# Design review: an antibody Fv against a Porcisia hertigi ACB domain

## The starting design and how it sits

The starting design is an antibody Fv modelled against the ACB domain-containing protein of Porcisia hertigi. All structures and outcomes here are computed predictions, with no experimental confirmation.

Target, possibly one domain of the protein: MSAADFNAALAYVRSLPKERSAKIDNNTKLKFYSLYKQATEGDVKGPRPWAVKVEARAKWDAWNSCKGMSSDDAKAAYVKTLVAVLKARGIQLKFGAKVPSKL

Starting design: VH: EVQLVESGGGLVQPGGSLRLSCAASGYDITSDDIHWVRQAPGKGLEWVGYNDPAFDSTNYNEKFKGRFTISSDKSKNTAYLQMNSLRAEDTAVYYCSRGSYFGPIEYWGQGTLVTVSS VL: DIQMTQSPSSLSASVGDRVTITCRASQAVYKVLAWYQQKPGKAPKLLIYSASRLETGVPSRFSGSGSGTDFTLTISSLQPEDFATYYCQESLQARLTFGQGTKVEIK

Backbone model:
Amino acid sequence: MSAADFNAALAYVRSLPKERSAKIDNNTKLKFYSLYKQATEGDVKGPRPWAVKVEARAKWDAWNSCKGMSSDDAKAAYVKTLVAVLKARGIQLKFGAKVPSKL
Amino acid sequence: EVQLVESGGGLVQPGGSLRLSCAASGYDITSDDIHWVRQAPGKGLEWVGYNDPAFDSTNYNEKFKGRFTISSDKSKNTAYLQMNSLRAEDTAVYYCSRGSYFGPIEYWGQGTLVTVSS
Amino acid sequence: DIQMTQSPSSLSASVGDRVTITCRASQAVYKVLAWYQQKPGKAPKLLIYSASRLETGVPSRFSGSGSGTDFTLTISSLQPEDFATYYCQESLQARLTFGQGTKVEIK
């Protein structure tokens, strides 16, 4: 898994049309978010947000579940997560090749 | 309705300090990143950095590291840009904007002017 | 890390003209590219996101194209309200890089 594969996967997710990104379930969104943060910023810092901060707490928990993962491992997991999501929708990706423009 | 309102700009002497505020309404700031972007008179847009208010994490344009600090107060739904050791080149309109992991920046404040002059 | 270069820096055009502005990234940004319009004294306004997708409420005379490193904003028939400065902006890794801007002036 190369840095180019991660950048292509990241670009695919970040350039999704609004109507398609709105249909991604929250757990999947949190997985992409957490792996990106782990890959680029390392382990989550600071205390777990209070229960009333539902969204922030979910983000913290997802990021904390990646704790200890190296930048390279987080990047690989990000790519693997995208491949799995697209396969569940009948879309195959071949890395090193053009990422599909449709999801 | 999502709104971002910057305040705290004004005239300051070189070497001085100033804190800008970005008051958000219509959403909880812990939902997305808050970016700071500046624009010197007659010049283009320049990214200053962002804060992820949920975790107090930040990412800066390297040009500003050490002088500028981006932070937030979740209880006031407000982001801050602390500017220290100000120089004439820091004279600009400062905008805050709502960043999204999955989409473009759609929401910008109106900007607040900082003038650094003797 | 990523530099965005716009061309031209400025242009003069008449109402009804077709206007083309280009933006080049120093590294691949795929389709993670937006175009903004800014009028004097105002905040930037989003026109195009994901290289080619029109933001809600933006007139259909605006269009974007490109992928990878080379991008184009086209205004098919320039209107009086389109005289403004236009910026491209990449956000592949959540850090933002803007082009230097293209000022479109009335001839």

Binder residues are marked HC for the heavy chain or LC for the light chain, and unmarked residues belong to the target. Numbering is sequential along each chain.

HC Y101 and HC F102 in CDR-H3 lie against the surface around F32, while CDR-L3 hydrogen-bonds to R14 through its backbone. In CDR-H2, HC D52 pairs with K37 and HC F55 rests against W60 and W63. HC E106 and LC E55 both form salt bridges with K18. Each candidate is compared with the parent sequence, meaning the best design so far.

## Polar side chains in CDR-L3 and CDR-H2

With LC Q93->N, the complex is predicted to stay about as stable as before. The shorter amide loses the hydrogen bond to N7 but keeps the backbone bond to Y36, suggesting that the N7 bond contributes little. The parent sequence keeps glutamine.

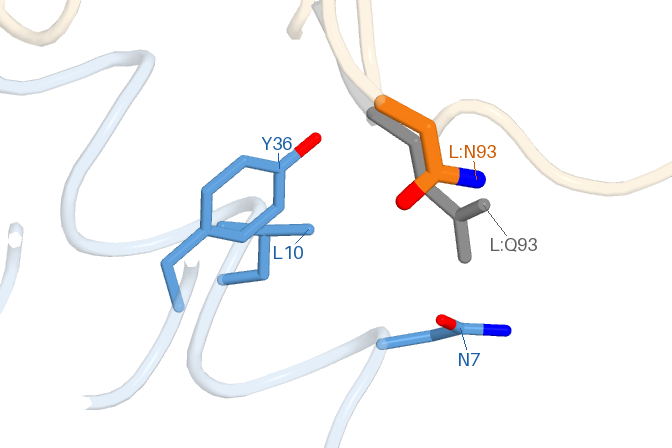
LC Q93->N is shown near N7, L10 and Y36, with the old side chain gray, the new one orange and target residues blue. The close-ups each come from a single predicted structure, whose polar contacts are dashed; the description keeps to bonds found in a majority of the models.

Incorporating HC S57->A is expected to reduce affinity. Serine only grazes K37 and E41, and alanine only E41, while HC Y101 loses its contact with F32. A hydroxyl may suit these charged neighbors better than a methyl group.

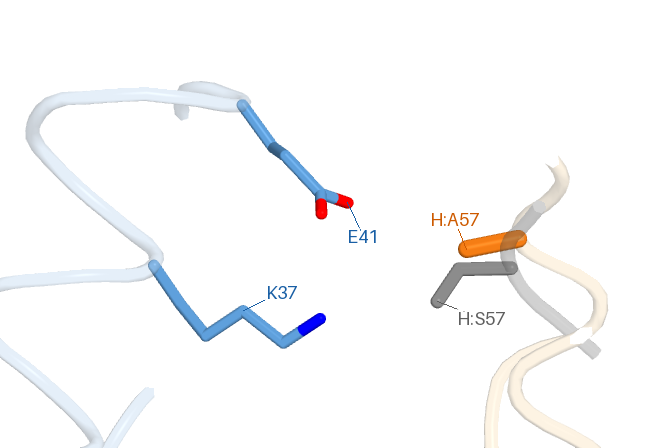
HC S57->A is shown beside K37 and E41.

## Aromatic and aliphatic contacts across both chains

With LC Y49->W, the modelled complex seems more loosely bound. This framework tyrosine lies against K18, and tryptophan reaches L16 and P17 as well. However, the salt bridge from LC R53 to E19 and the contact of LC V32 with R14 disappear, so the larger ring may displace its neighbors.

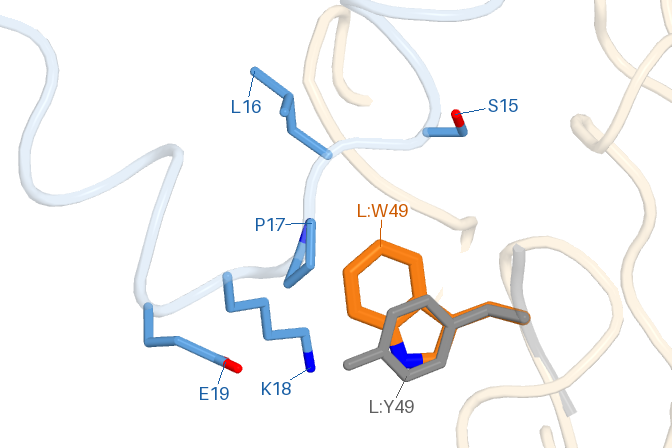
LC Y49->W is shown along target residues S15 to E19.

For the binder in complex with the target, HC F55->Y is a predicted affinity-reducing change. Tyrosine keeps the contacts with Y33, V44, K59, W60 and W63, and adds hydrogen bonds to Y33 and the backbone of K59 and W60. These bonds may not repay the cost of stripping water from the hydroxyl.

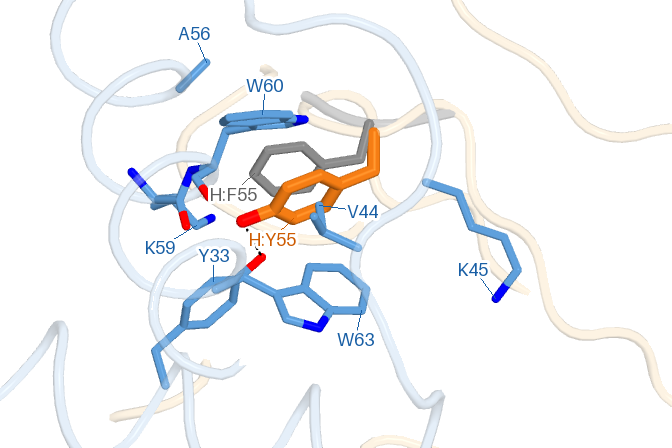
HC F55->Y is shown among Y33, V44, K59, W60 and W63.

The modelled grip of the LC L92->F variant loosens. Phenylalanine retains leucine's contact with A11 and backbone bond to R14, and also touches N7. Elsewhere, HC D52 loses its hydrogen bond to Y33, but the local contacts offer no clear explanation.

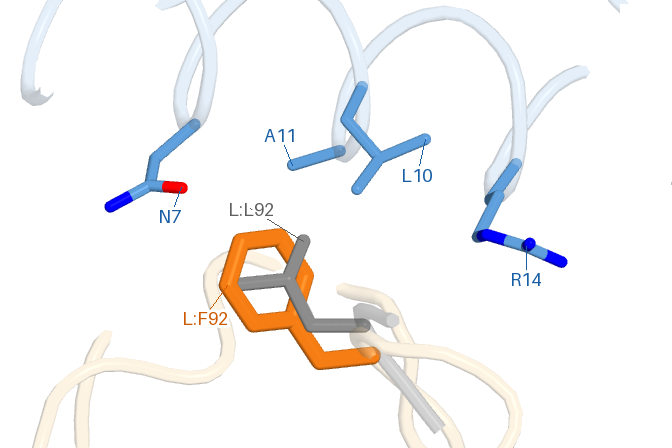
LC L92->F is shown with N7, L10, A11 and R14.

Owing to HC F102->L, the complex is predicted to weaken. Phenylalanine spans V13, K29 and F32, whereas leucine reaches only K29. The broad ring is probably needed to cover this patch.

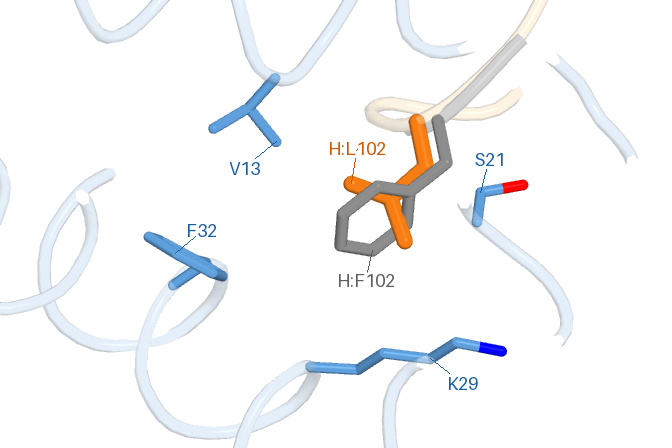
HC F102->L is shown with V13, S21, K29 and F32.

Incorporating LC L92->N is expected to reduce affinity sharply. Leucine sits against A11, and a polar amide plausibly suits that nonpolar spot poorly. This candidate cannot be placed reliably on the target, so its contacts are unknown.

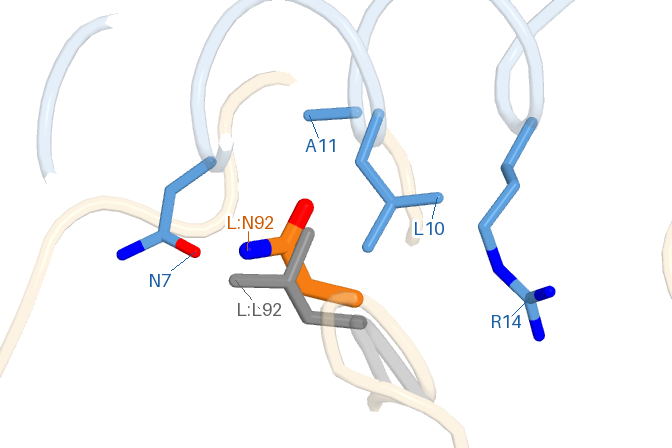
LC L92->N is shown near N7, L10, A11 and R14.

With LC L92->I, the complex seems more loosely bound in the prediction. The A11 contact and the backbone bond to R14 both persist, leaving the loss unexplained. Together, the three replacements suggest that leucine's shape matters as well as its hydrophobicity.

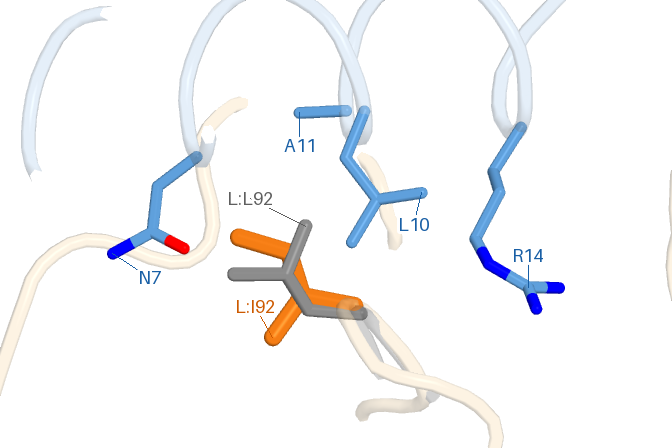
LC L92->I is shown beside N7, L10, A11 and R14.

## The light chain around R14 and K18

For the bound Fv, LC A94->F is a predicted affinity-enhancing change. Alanine hardly reaches R14 and Y36, while phenylalanine lies against both, probably filling unused space with a ring suited to arginine and tyrosine neighbors.

New hydrogen bonds involving backbone atoms link HC S100 to R14, HC Y101 to F32 and HC F102 to S21. HC D28 loses its salt bridge with K53, and HC Y101 its contact with L10. This candidate becomes the parent sequence.

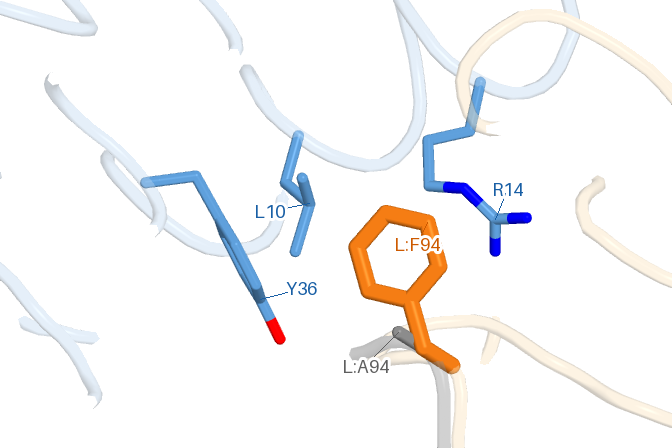
LC A94->F is shown with L10, R14 and Y36.

The predicted grip of the LC Y49->N variant loosens greatly. Asparagine gives up the K18 contact and finds no lasting replacement. Other contacts shift too: HC T30 leaves A56 and K59, while HC D28 regains K53. Given the tryptophan result, tyrosine seems to offer enough reach without excess bulk.

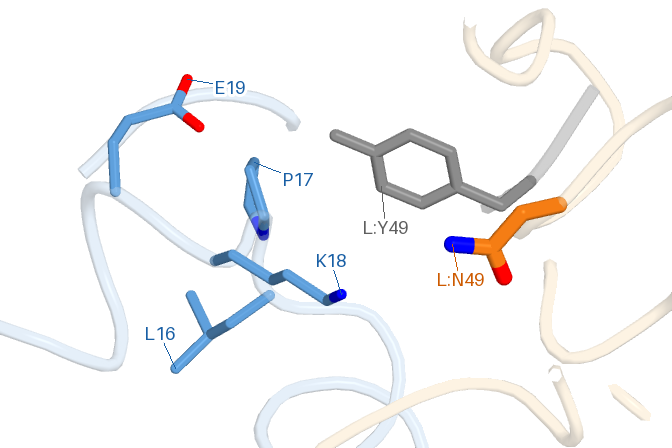
LC Y49->N is shown along L16, P17, K18 and E19.

Owing to LC S91->K and LC F94->M together, the computed complex weakens severely. Lysine loses both of serine's hydrogen bonds to R14. Methionine still lies against R14 and Y36 and adds a backbone bond to Y36, while HC T30 and HC A54 lose contact with A56. Repulsion between lysine and R14 is a plausible cause, but neither mutation is tested alone.

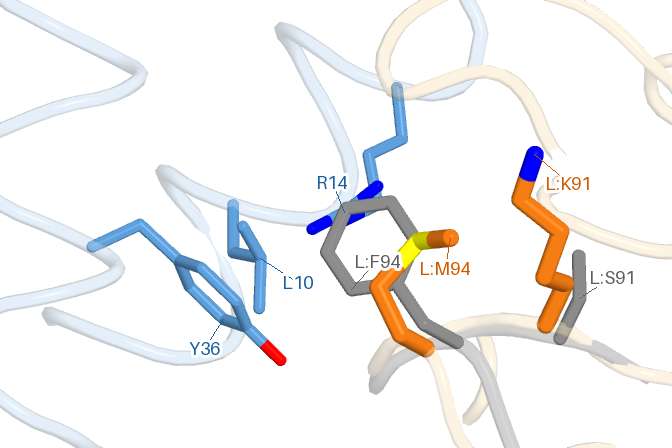
LC S91->K and LC F94->M are shown with L10, R14 and Y36.

## CDR-H2 against W60 and W63

Incorporating HC F55->I is predicted to reduce affinity. Isoleucine keeps W60 and W63 but loses Y33, V44 and K59. New contacts with K59 from HC D52 and HC A54 apparently do not compensate.

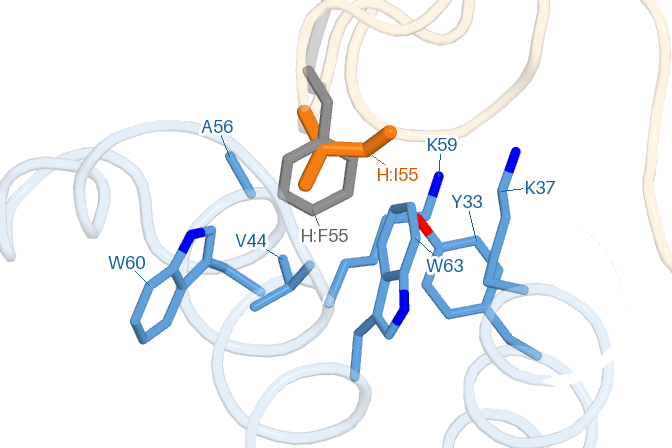
HC F55->I is shown among Y33, V44, K59, W60 and W63.

With HC F55->A, the modelled complex seems about as tightly bound. Alanine touches only W63, and HC Y101 loses its contacts with F32 and Y78. Neighbors may make up the difference, as HC Y50 bonds to E41, HC D52 settles against K37 and HC A54 meets K59. The ring appears dispensable, although alanine is not carried forward.

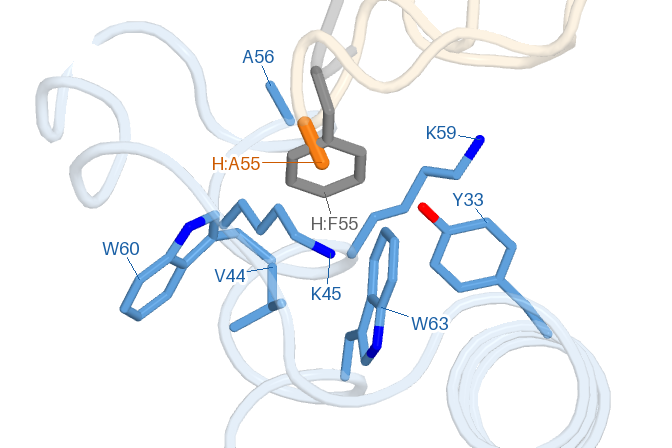
HC F55->A is shown near Y33, V44, K59, W60 and W63.

## CDR-H3 and CDR-L3 around R14

For the binder on this target, pairing HC Y101->F with LC S91->D is predicted to enhance affinity. Aspartate replaces serine's side-chain hydrogen bond to R14 with a salt bridge and keeps the backbone bond. Phenylalanine stays against F32, Y33 and Y36 and still bonds to R14 through its backbone, but loses tyrosine's bonds to Y78 and the F32 backbone.

Backbone bonds from HC F102 to S21 and from LC Q93 to Y36 also go. Charge pairing may explain the gain, though this candidate cannot separate the two mutations. Both enter the parent sequence.

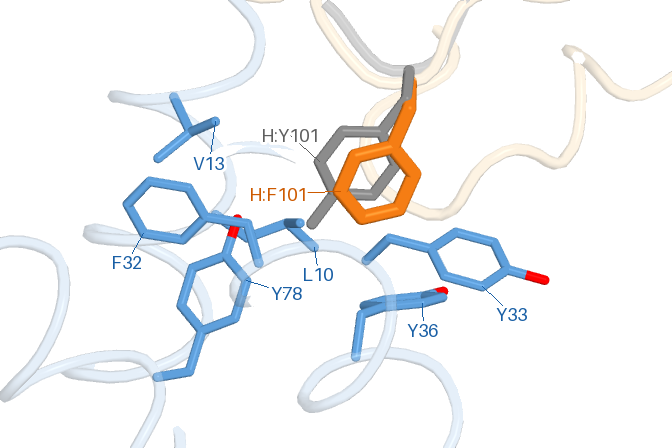
HC Y101->F is shown with L10, V13, F32, Y33, Y36 and Y78.

## CDR-H2 between K37 and W63

The grip of the HC F55->V variant is predicted to tighten, and valine is carried forward. Of the ring's five partners it keeps only W60 and W63. Meanwhile HC D52 settles against Y33, HC A54 meets K59 and HC S57 bonds to K37, although LC Y49 loses a bond to the K18 backbone.

Valine may balance hydrophobic contact against room for the loop to settle, with isoleucine too bulky and alanine too small to gain. Those two are tested on an earlier parent sequence, however, so the comparison is imperfect.

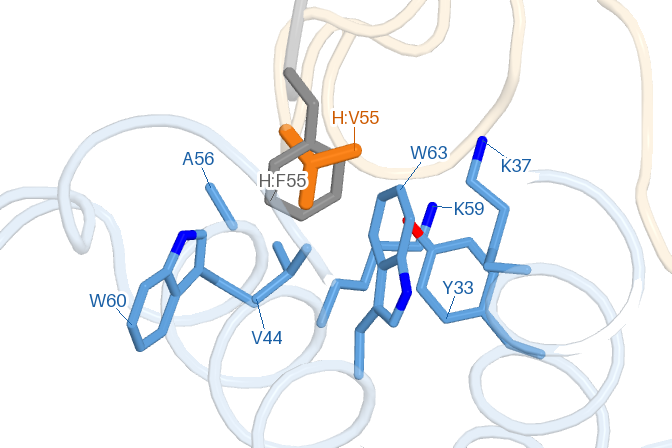
HC F55->V is shown among Y33, K37, K59, W60 and W63.

Owing to HC Y50->E and HC D52->N, the complex is expected to weaken greatly. In the parent sequence, HC Y50 brushes K37 and E41, while HC D52 bonds to Y33 and pairs with K37. No reliable binding arrangement emerges for this candidate. Removing the charge that meets K37 or placing an acid near E41 could each be responsible.

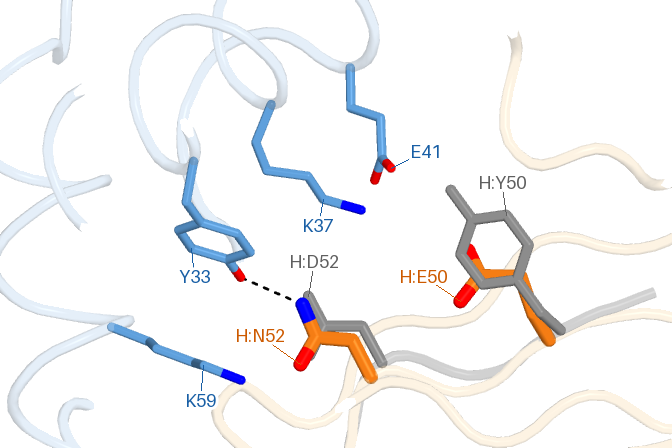
HC Y50->E and HC D52->N are shown with Y33, K37, E41 and K59.

## Rings in CDR-H3 and CDR-L1

Incorporating the reversion HC F101->Y is not expected to alter affinity appreciably. Tyrosine keeps the Y33 contact but loses F32, Y36 and the backbone bond to R14, so the contacts do not explain the tie. The result points to LC D91 as the likelier source of the earlier paired gain. Phenylalanine stays.

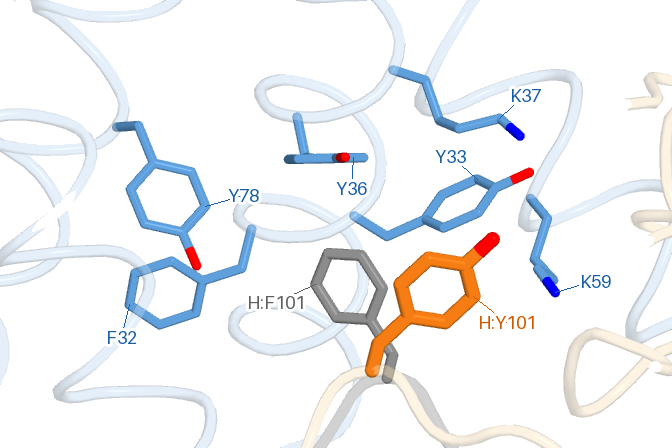
HC F101->Y is shown near F32, Y33, Y36 and Y78.

With LC Y30->H, the predicted complex seems about as tightly bound. Histidine keeps A8 and A11 and loses N7, again suggesting that N7 matters little. The parent sequence keeps tyrosine.

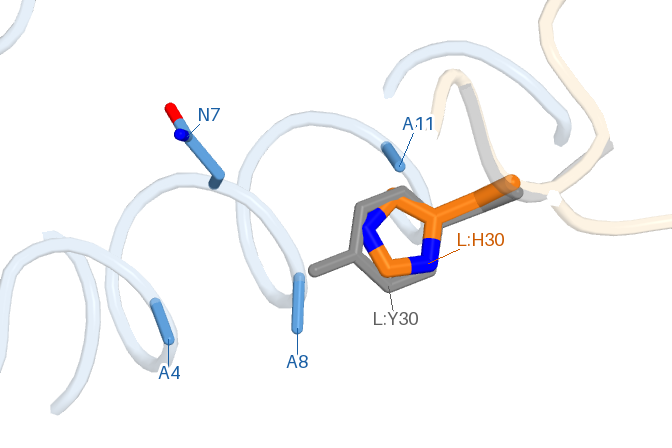
LC Y30->H is shown beside A4, N7, A8 and A11.

## The whole interface

The best design carries HC F55->V, HC Y101->F, LC S91->D and LC A94->F. Its predicted binding is far better than that of the starting design, and its interface is modelled with confidence.

Final design: VH: EVQLVESGGGLVQPGGSLRLSCAASGYDITSDDIHWVRQAPGKGLEWVGYNDPAVDSTNYNEKFKGRFTISSDKSKNTAYLQMNSLRAEDTAVYYCSRGSFFGPIEYWGQGTLVTVSS VL: DIQMTQSPSSLSASVGDRVTITCRASQAVYKVLAWYQQKPGKAPKLLIYSASRLETGVPSRFSGSGSGTDFTLTISSLQPEDFATYYCQEDLQFRLTFGQGTKVEIK

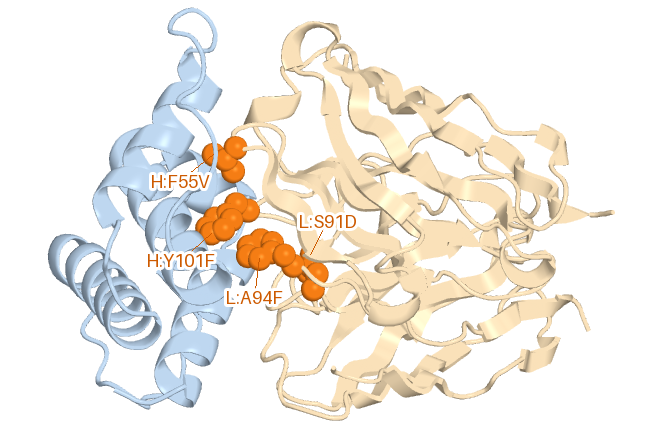
The whole final complex is shown with the target pale blue, the binder pale orange and side chains that differ from the start as orange spheres.

The predictions favor a binder that surrounds R14 with an acid at LC 91, an aromatic ring at LC 94 that also reaches Y36, and backbone hydrogen bonds from CDR-L3 and CDR-H3. They prefer leucine at LC 92 against A11, tyrosine at LC 49 against K18, and phenylalanine at HC 102 across V13, K29 and F32. In CDR-H2 they favor a compact valine at HC 55 against the two tryptophans, with HC D52 and HC S57 as polar partners for K37.

There is latitude for phenylalanine or tyrosine at HC 101, glutamine or asparagine at LC 93, and tyrosine or histidine at LC 30. The predictions disfavor tyrosine or isoleucine at HC 55, tryptophan at LC 49, and phenylalanine or isoleucine at LC 92. They weigh most heavily against asparagine at LC 49 or LC 92, and against the paired mutations that put a positive charge beside R14 or remove the aspartate facing K37.